# Designing a nanobody against a DUF6455 domain-containing protein from Yoonia sediminilitoris

Target sequence: MKPMGEPRKHYWQVLKMANATGTPLQAAFEDGDLGSADFADLITKCQRCPQPEKCSVILDRVRKLPDTPDFCPNRETYARLRRQA

Starting nanobody, numbered sequentially along its chain: QVQLQESGGGLVQAGGSLRLSCAASGTRSIIVEMGWYRQAPGKEREFVATIFVTGSTDYADSVKGRFTISRDNAKNTVYLQMNSLKPEDTAVYYCAVILLLNTIRFYWGQGTQVTVSS

Structure prediction before any mutation:
Amino acid sequence: MKPMGEPRKHYWQVLKMANATGTPLQAAFEDGDLGSADFADLITKCQRCPQPEKCSVILDRVRKLPDTPDFCPNRETYARLRRQA
Amino acid sequence: QVQLQESGGGLVQAGGSLRLSCAASGTRSIIVEMGWYRQAPGKEREFVATIFVTGSTDYADSVKGRFTISRDNAKNTVYLQMNSLKPEDTAVYYCAVILLLNTIRFYWGQGTQVTVSS
Repeated sequence: MKPMGEPRKHYWQVLKMANATGTPLQAAFEDGDLGSADFADLITKCQRCPQPEKCSVILDRVRKLPDTPDFCPNRETYARLRRQA
Repeated sequence: QVQLQESGGGLVQAGGSLRLSCAASGTRSIIVEMGWYRQAPGKEREFVATIFVTGSTDYADSVKGRFTISRDNAKNTVYLQMNSLKPEDTAVYYCAVILLLNTIRFYWGQGTQVTVSS
């Protein structure tokens, strides 16, 4: 069964990074701090990541990060969502 | 529990058109992907089309150029515009959605019958 297209890799990268940095995506959506368009933007920006292989290596090796890596295009968004939580 | 309500199926002559709709309700989660699958009698359920939350689409080869998938995120509704229908498109069409959760979960509708006569 082929339920998803090309963006699925970056959907998972967004979820993994949010989990690793303690960024509460589902709660942010429920609280009105993250809309569906905002979530789609996280994925689109992740597709344009300057260091996607480095991101993958980091996320494969660690369960928790103290903060989002500097190269991540979503770093400021993740930080904002954590503050708003 | 998400509820999926399909509509728009029916009987149509070959070369005709139908527009399927599927409204999703009963969830506060983001719907990450919405799609259509179909099952003809005696066959396995097969992929038809999907649309991701980013607007990106994918189609089965057998329907490319004839079918168009779209979604209205404000209404949590997915549409399938089916043009140039052929008898081989005859099937029960199922809506499917994937929600933003700890894990990916597929949710299926009850299906709507599409019958294309010669």

Every structure and binding outcome described here is a computer prediction, and none has been measured.

## Step 1: T54→V

What happens when the nanobody's T54, in CDR2, becomes valine?

Result: The swap is predicted to weaken binding. Valine keeps the branched shape of threonine but has a methyl in place of its hydroxyl. Neither version docks in a reliable position, so no contact explains the difference. The starting design stays as the current lead.

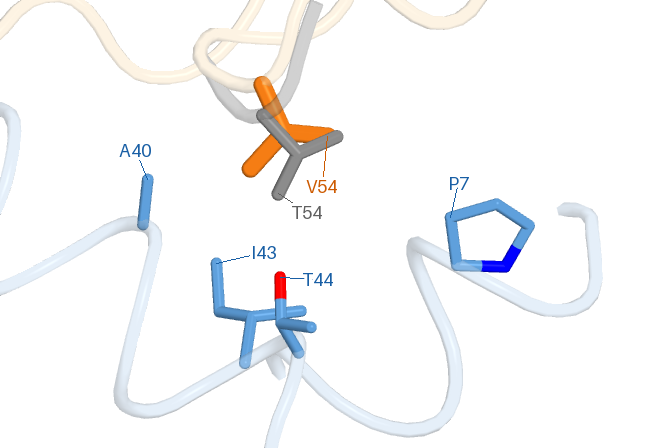
T54→V near target P7, A40, I43 and T44, with the old side chain gray, the new one orange and target residues blue. Throughout, dashed lines are the polar contacts of just the one model drawn; the text goes by what most predictions agree on, which may be fewer bonds.

## Step 2: T54→S/F106→V

What about serine at that position, together with valine for F106 in CDR3?

Result: This pair is predicted to weaken binding too, and is dropped. Both side chains get smaller, with serine keeping the hydroxyl and valine giving up an aromatic ring. The placement on the target is still uncertain, and the effects of the two swaps cannot be separated.

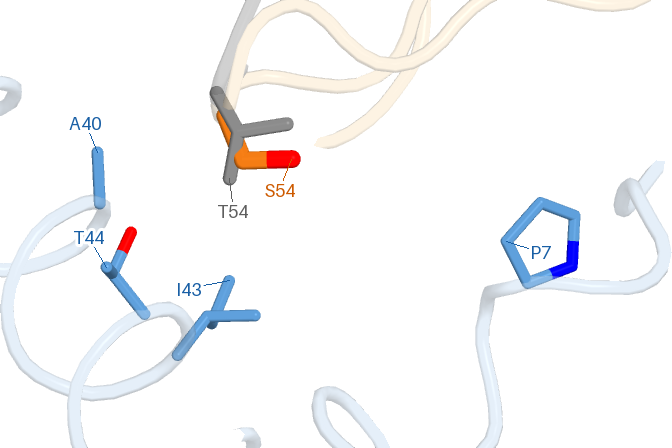
T54→S with target P7, A40, I43 and T44.

## Step 3: V53→W

How does the design respond to tryptophan in place of V53 in CDR2?

Result: Predicted binding weakens, so valine stays. Tryptophan offers much more nonpolar surface but needs room for two fused rings. Without a dependable model of either complex, it is unclear whether that bulk is the cause.

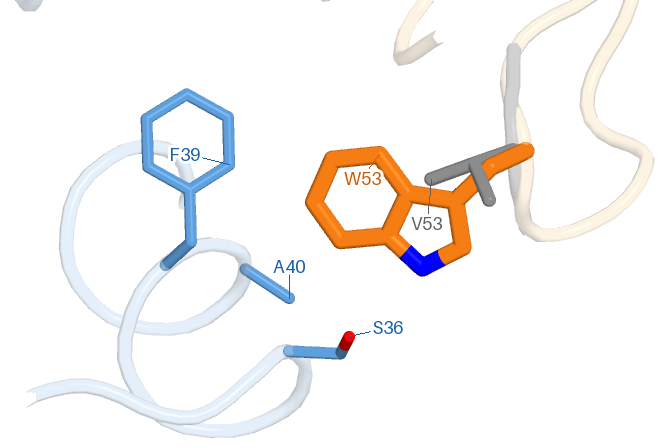
V53→W with target S36, F39 and A40, the old binder overlaid on the new pose.

## Step 4: D58→E/L101→R

What comes of lengthening the acidic D58 in CDR2 while turning L101 in CDR3 into arginine?

Result: Together the swaps are predicted to strengthen binding, and this design becomes the current lead. The nanobody now settles into a defined position, where its E58 forms a salt bridge with target R8 and its R101 grazes target L15 and Q26. Glutamate reaches one carbon farther than aspartate, which may help it meet the positive charge, though neither swap can be credited alone.

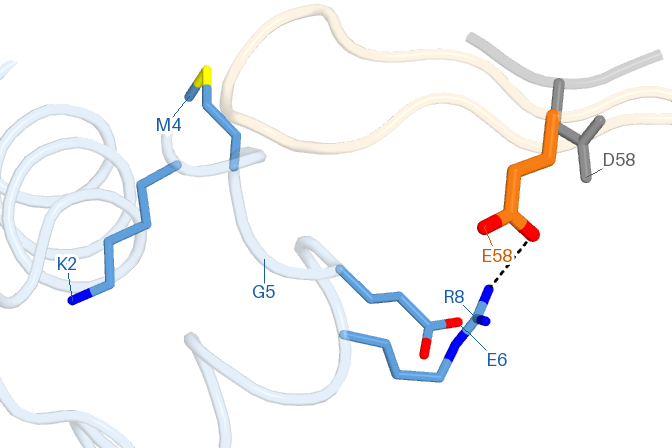
D58→E with target K2, M4, G5, E6 and R8.

## Step 5: T103→L

What does leucine do in place of T103 in CDR3?

Result: It is predicted to weaken binding sharply and is not kept. The threonine only brushes target W12 and L15, and with leucine the nanobody no longer docks reliably. A nonpolar side chain would seem to suit those neighbours, so the contacts leave this result unexplained.

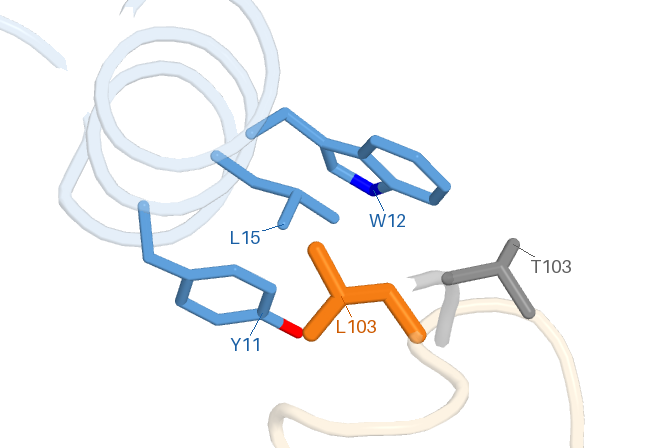
T103→L with target Y11, W12 and L15, the variant overlaid on the earlier pose.

## Step 6: V53→N

What if the nanobody's V53 becomes asparagine?

Result: Predicted binding weakens greatly, and the current lead is unchanged. Valine rests lightly against target S36, F39, A40 and I43, whereas the variant has no trustworthy placement. This mostly nonpolar patch may offer an amide too few hydrogen-bond partners. Since tryptophan also fared worse, size may matter here as well as polarity.

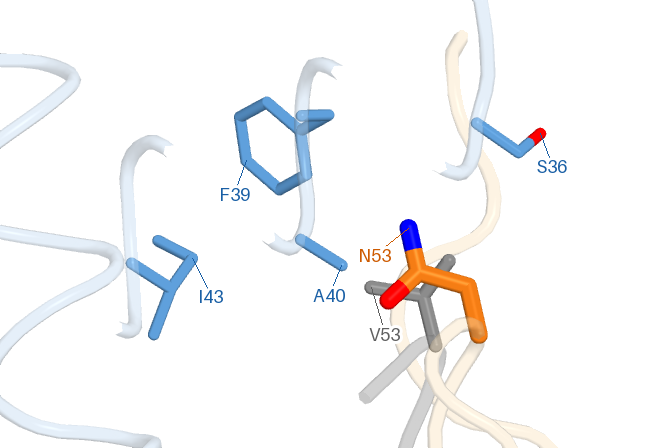
V53→N with target S36, F39, A40 and I43.

## Step 7: I30→L/L100→R

How do leucine for I30 in CDR1 and arginine for L100 in CDR3 work together?

Result: The pair is predicted to weaken binding considerably and is discarded. In the current lead, I30 lies against target F29 and F39, and L100 against target L15 and F39. The variant loses its defined position. One swap moves a side-chain branch and the other brings a charge to a greasy surface, and either could disturb the fit around target F39.

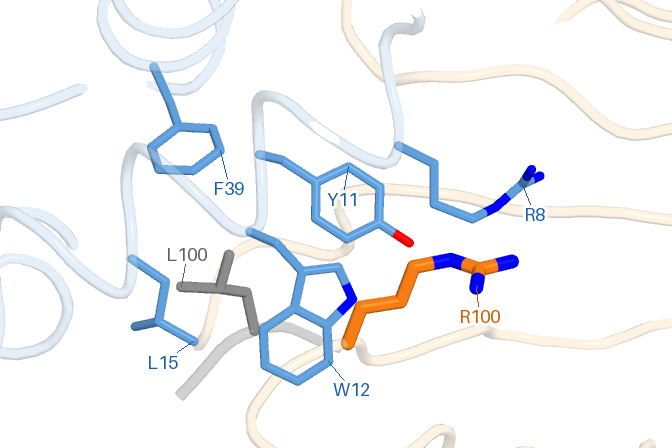
L100→R with target R8, Y11, W12, L15 and F39, the variant overlaid on the earlier pose.

## Step 8: R28→Y

What follows when R28 in CDR1 becomes tyrosine?

Result: The swap is predicted to strengthen binding greatly, and Y28 joins the current lead. Arginine leans on target E30 and hydrogen-bonds to its backbone. Tyrosine gives up both contacts, keeping only the backbone hydrogen bond to target Q26. Elsewhere, the nanobody's I30 gains contact with target L34, and its V53 presses more closely on target S36 and A40. The benefit may therefore come from better seating of the loops, since the ring adds no contact of its own.

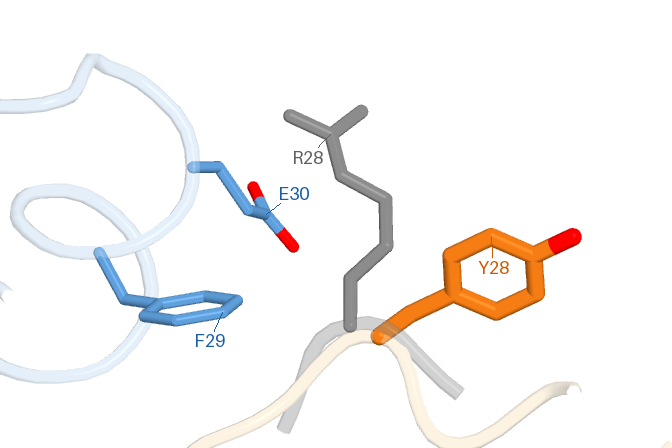
R28→Y with target F29 and E30.

## Step 9: I104→A

What is the effect of trimming I104 in CDR3 to alanine?

Result: Trimming is predicted to weaken binding, so isoleucine remains. It covers target Y11, W12 and L15, while alanine holds no lasting contact. The nanobody's E33 also loses its hydrogen bond and packing with target Y11, and its E58 loses the salt bridge to target R8. New contacts from nanobody F52, V53 and R101 to target M4, F39 and Q26, respectively, apparently do not compensate. In this design, isoleucine seems to be the main CDR3 contact with the Y11 and W12 patch.

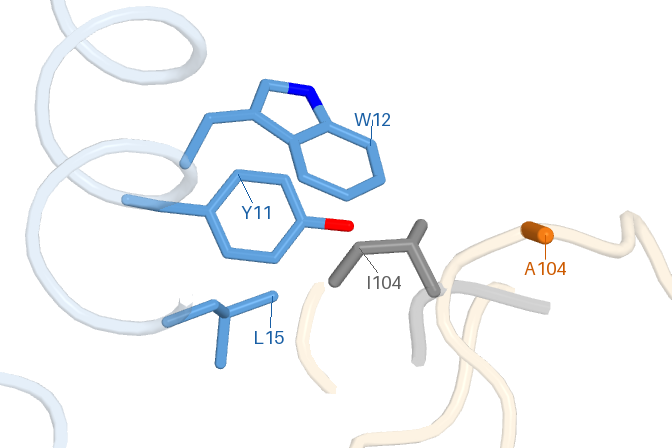
I104→A with target Y11, W12 and L15.

## Step 10: S29→I

How does isoleucine compare with S29 in CDR1?

Result: Binding is predicted to weaken markedly, and serine is retained. Serine hydrogen-bonds to target Q26, which isoleucine's side chain cannot do, and the replacement merely skims target F29. Nanobody Y28 and N102 pick up contacts with target E30 and Q26, but its I30 comes away from target L34 and its E33 stops packing against target Y11. A small polar residue probably helps hold this loop in place.

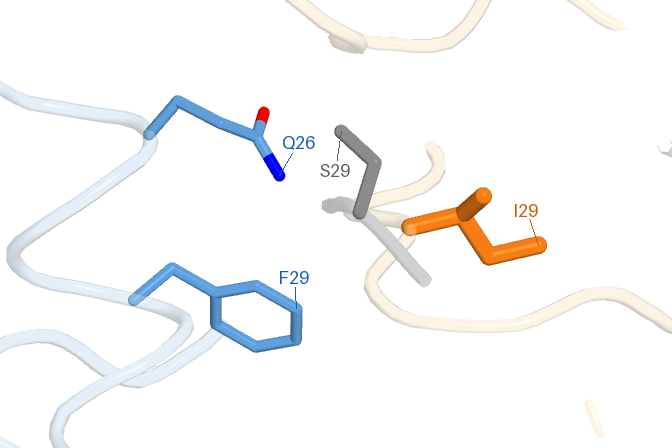
S29→I with target Q26 and F29.

## Step 11: T103→L

What does leucine at nanobody position 103 do now that the current lead carries Y28?

Result: This time it is predicted to strengthen binding, and it is carried forward. Where threonine only grazes target W12 and L15, leucine nestles against both and against Y11. It seems to take over from its neighbours, as nanobody I104 leaves target Y11 and L15, and nanobody L100 leaves L15. The nanobody's I30 and R101 also gain packing against target G35 and Q26. Y28 is the only sequence difference from step 5, suggesting that the seating of CDR1 affects what CDR3 can accept.

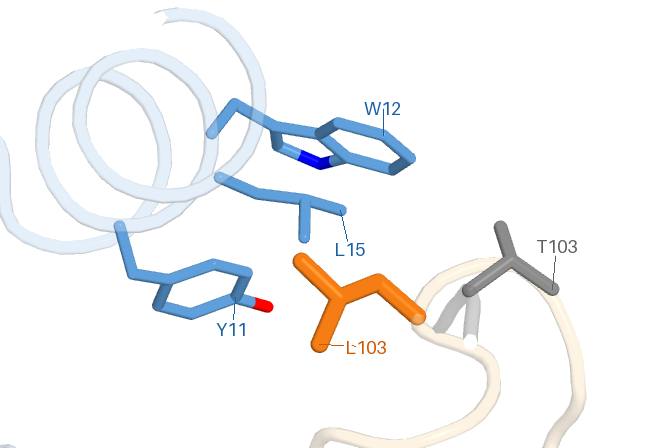
T103→L with target Y11, W12 and L15, the old binder overlaid on the new pose.

## Step 12: E33→T

What happens if E33 in CDR1 is shortened to threonine?

Result: The change is predicted to weaken binding severely, so glutamate stays. It forms a salt bridge with target R8, hydrogen-bonds to target Y11 and rests against both. With threonine, no reliable docking remains. A short, neutral side chain cannot pair with the arginine's charge and probably falls short of the tyrosine.

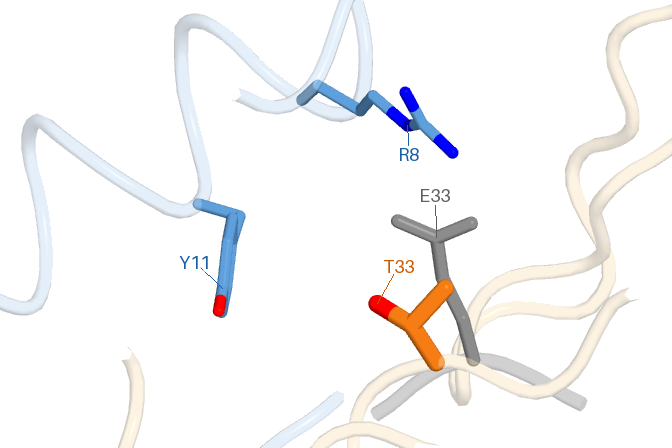
E33→T with target R8 and Y11.

## Step 13: I30→T/V53→E

What do threonine at nanobody position 30 and glutamate at position 53 do in combination?

Result: They are predicted to weaken binding substantially, and neither is kept. I30 fits against target F29, L34, G35, S36 and F39, while V53 meets target S36, F39 and A40. The variant's placement becomes uncertain. Both swaps bring polar groups to a largely nonpolar surface, where shedding water is likely to be costly, but their shares of the loss are unknown.

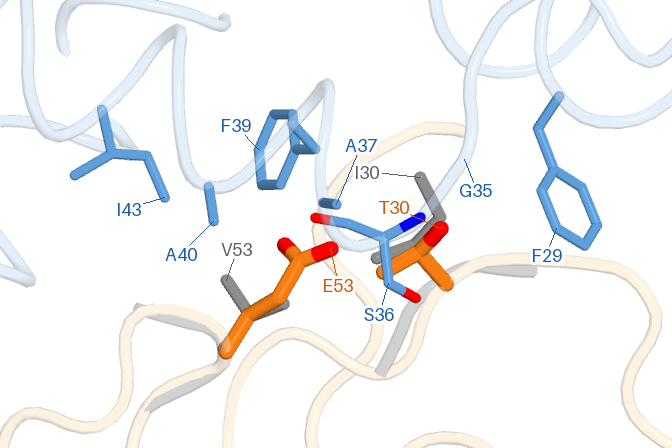
I30→T/V53→E with target F29, G35, S36, A37, F39, A40 and I43, the variant overlaid on the earlier pose.

## Step 14: I104→A

How does alanine at nanobody position 104 fare with L103 beside it?

Result: Here the swap is predicted to strengthen binding, and it enters the current lead. Isoleucine by now touches only target W12, and alanine keeps that contact. Unlike in step 9, the nanobody's L103 covers target Y11 and L15, so the larger side chain is probably dispensable. Removing it may ease crowding, although the contacts do not show the source of the gain.

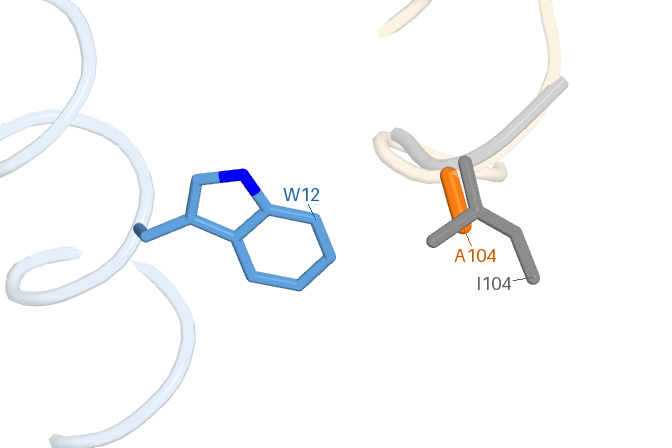
I104→A with target W12.

## Step 15: E33→W

What if the nanobody's E33 becomes tryptophan?

Result: Predicted binding weakens steeply, and the swap is dropped. Glutamate's salt bridge to target R8 disappears, along with its hydrogen bond and packing with target Y11, and tryptophan finds no stable contact. Nanobody A104 also leaves target W12, though V53 gains target F39. With both a smaller and a larger neutral residue faring badly, the negative charge and its reach look important.

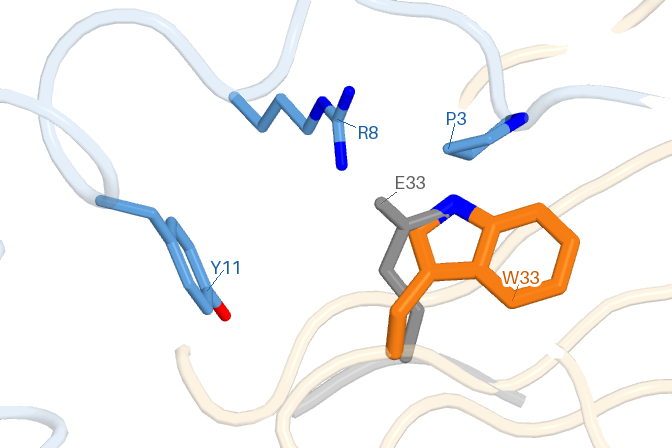
E33→W with target P3, R8 and Y11.

## Step 16: L103→E

How does glutamate behave in place of the nanobody's L103?

Result: It is predicted to weaken binding heavily, so leucine is kept. Leucine's contacts with target Y11, W12 and L15 vanish, and glutamate forms no lasting ones, probably because a carboxylate prefers water to this hydrophobic patch. Although nanobody V53 gains target F39, CDR1 loosens too, with I30 losing target L34 and G35, and V32 losing target F39.

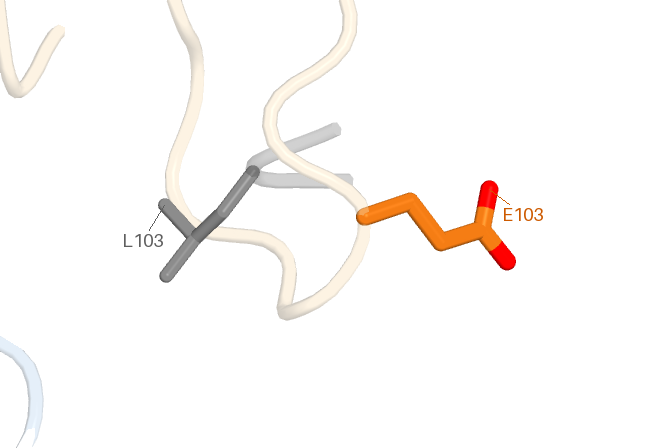
L103→E, the old binder overlaid on the new pose, with no target residue near enough to draw.

## Step 17: L103→F

And what does phenylalanine do at the same position?

Result: This swap is also predicted to weaken binding sharply and is set aside. The ring keeps leucine's contacts with target W12 and L15 but misses Y11. Nanobody E33 stops packing against target Y11 and A104 leaves target W12, while V53 gains target F39. Being hydrophobic is apparently not enough, and a flat, rigid ring may fit less well than leucine's branched tip.

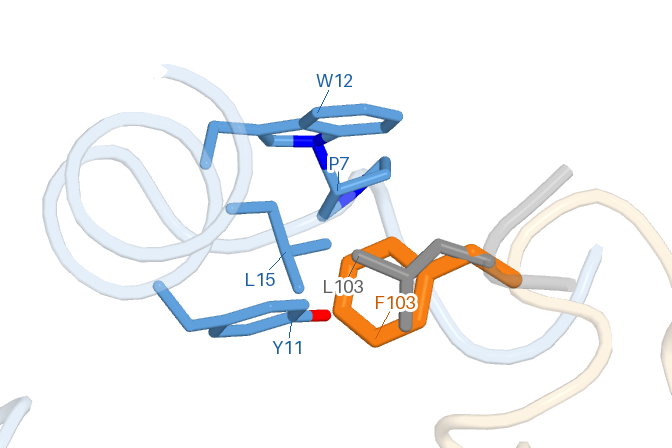
L103→F with target P7, Y11, W12 and L15.

## Step 18: I30→Y

What results from putting tyrosine in place of I30 in CDR1?

Result: Binding is predicted to weaken greatly, and isoleucine stays. It sits among target F29, L34, G35, S36 and F39, whereas the tyrosine variant has no dependable placement. The site may be too tight for a ring with a polar tip. The earlier leucine and threonine variants are consistent with a preference for isoleucine, though each carried a second swap.

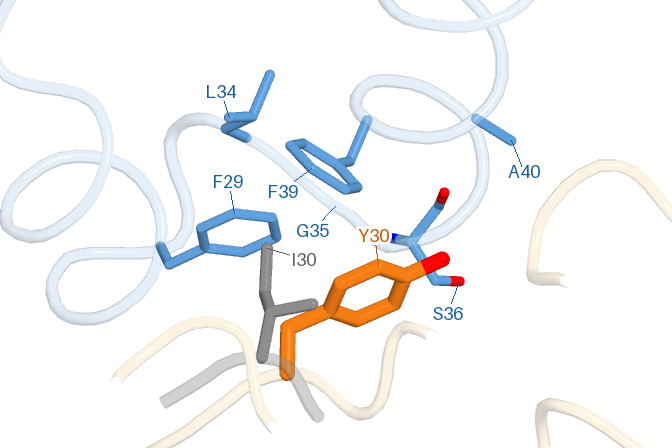
I30→Y with target F29, L34, G35, S36, F39 and A40.

## The final design

The best design overall comes from step 14 and carries R28→Y/D58→E/L101→R/T103→L/I104→A. It is predicted to bind far more strongly than the starting nanobody, with a confidently modelled interface.

Final sequence: QVQLQESGGGLVQAGGSLRLSCAASGTYSIIVEMGWYRQAPGKEREFVATIFVTGSTEYADSVKGRFTISRDNAKNTVYLQMNSLKPEDTAVYYCAVILLRNLARFYWGQGTQVTVSS

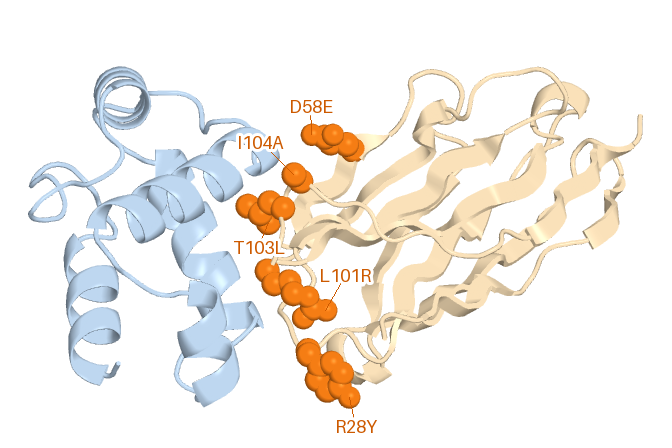
The whole final complex, with the target pale blue, the nanobody pale orange and side chains that differ from the start as orange spheres.

## What does this target want from a binder?

The predictions favor nonpolar side chains of modest size on two patches. Around target F29, L34, G35, S36, F39 and A40, the nanobody's I30 and V53 make the contacts, with V32 and L100 also meeting target F39 and T54 resting against target A40 and I43. On target Y11, W12 and L15, the favored arrangement is leucine at nanobody position 103 with a small alanine at 104. That arrangement depends on context, since leucine helps only with Y28 present, and alanine only once leucine is in place.

Around these patches, the predictions favor well-matched polar partners. Nanobody E33 and E58 pair with target R8, and E33 also hydrogen-bonds to target Y11, with F52 packed against both target residues. Target Q26 takes hydrogen bonds from nanobody S29 and through a backbone contact at Y28, and R101 lies against it.

The predictions argue against bulky rings at nanobody positions 30, 33, 53 and 103, against polar or charged groups facing the nonpolar patches, and against giving up the acid at 33 or the small hydrogen-bonding side chain at 29.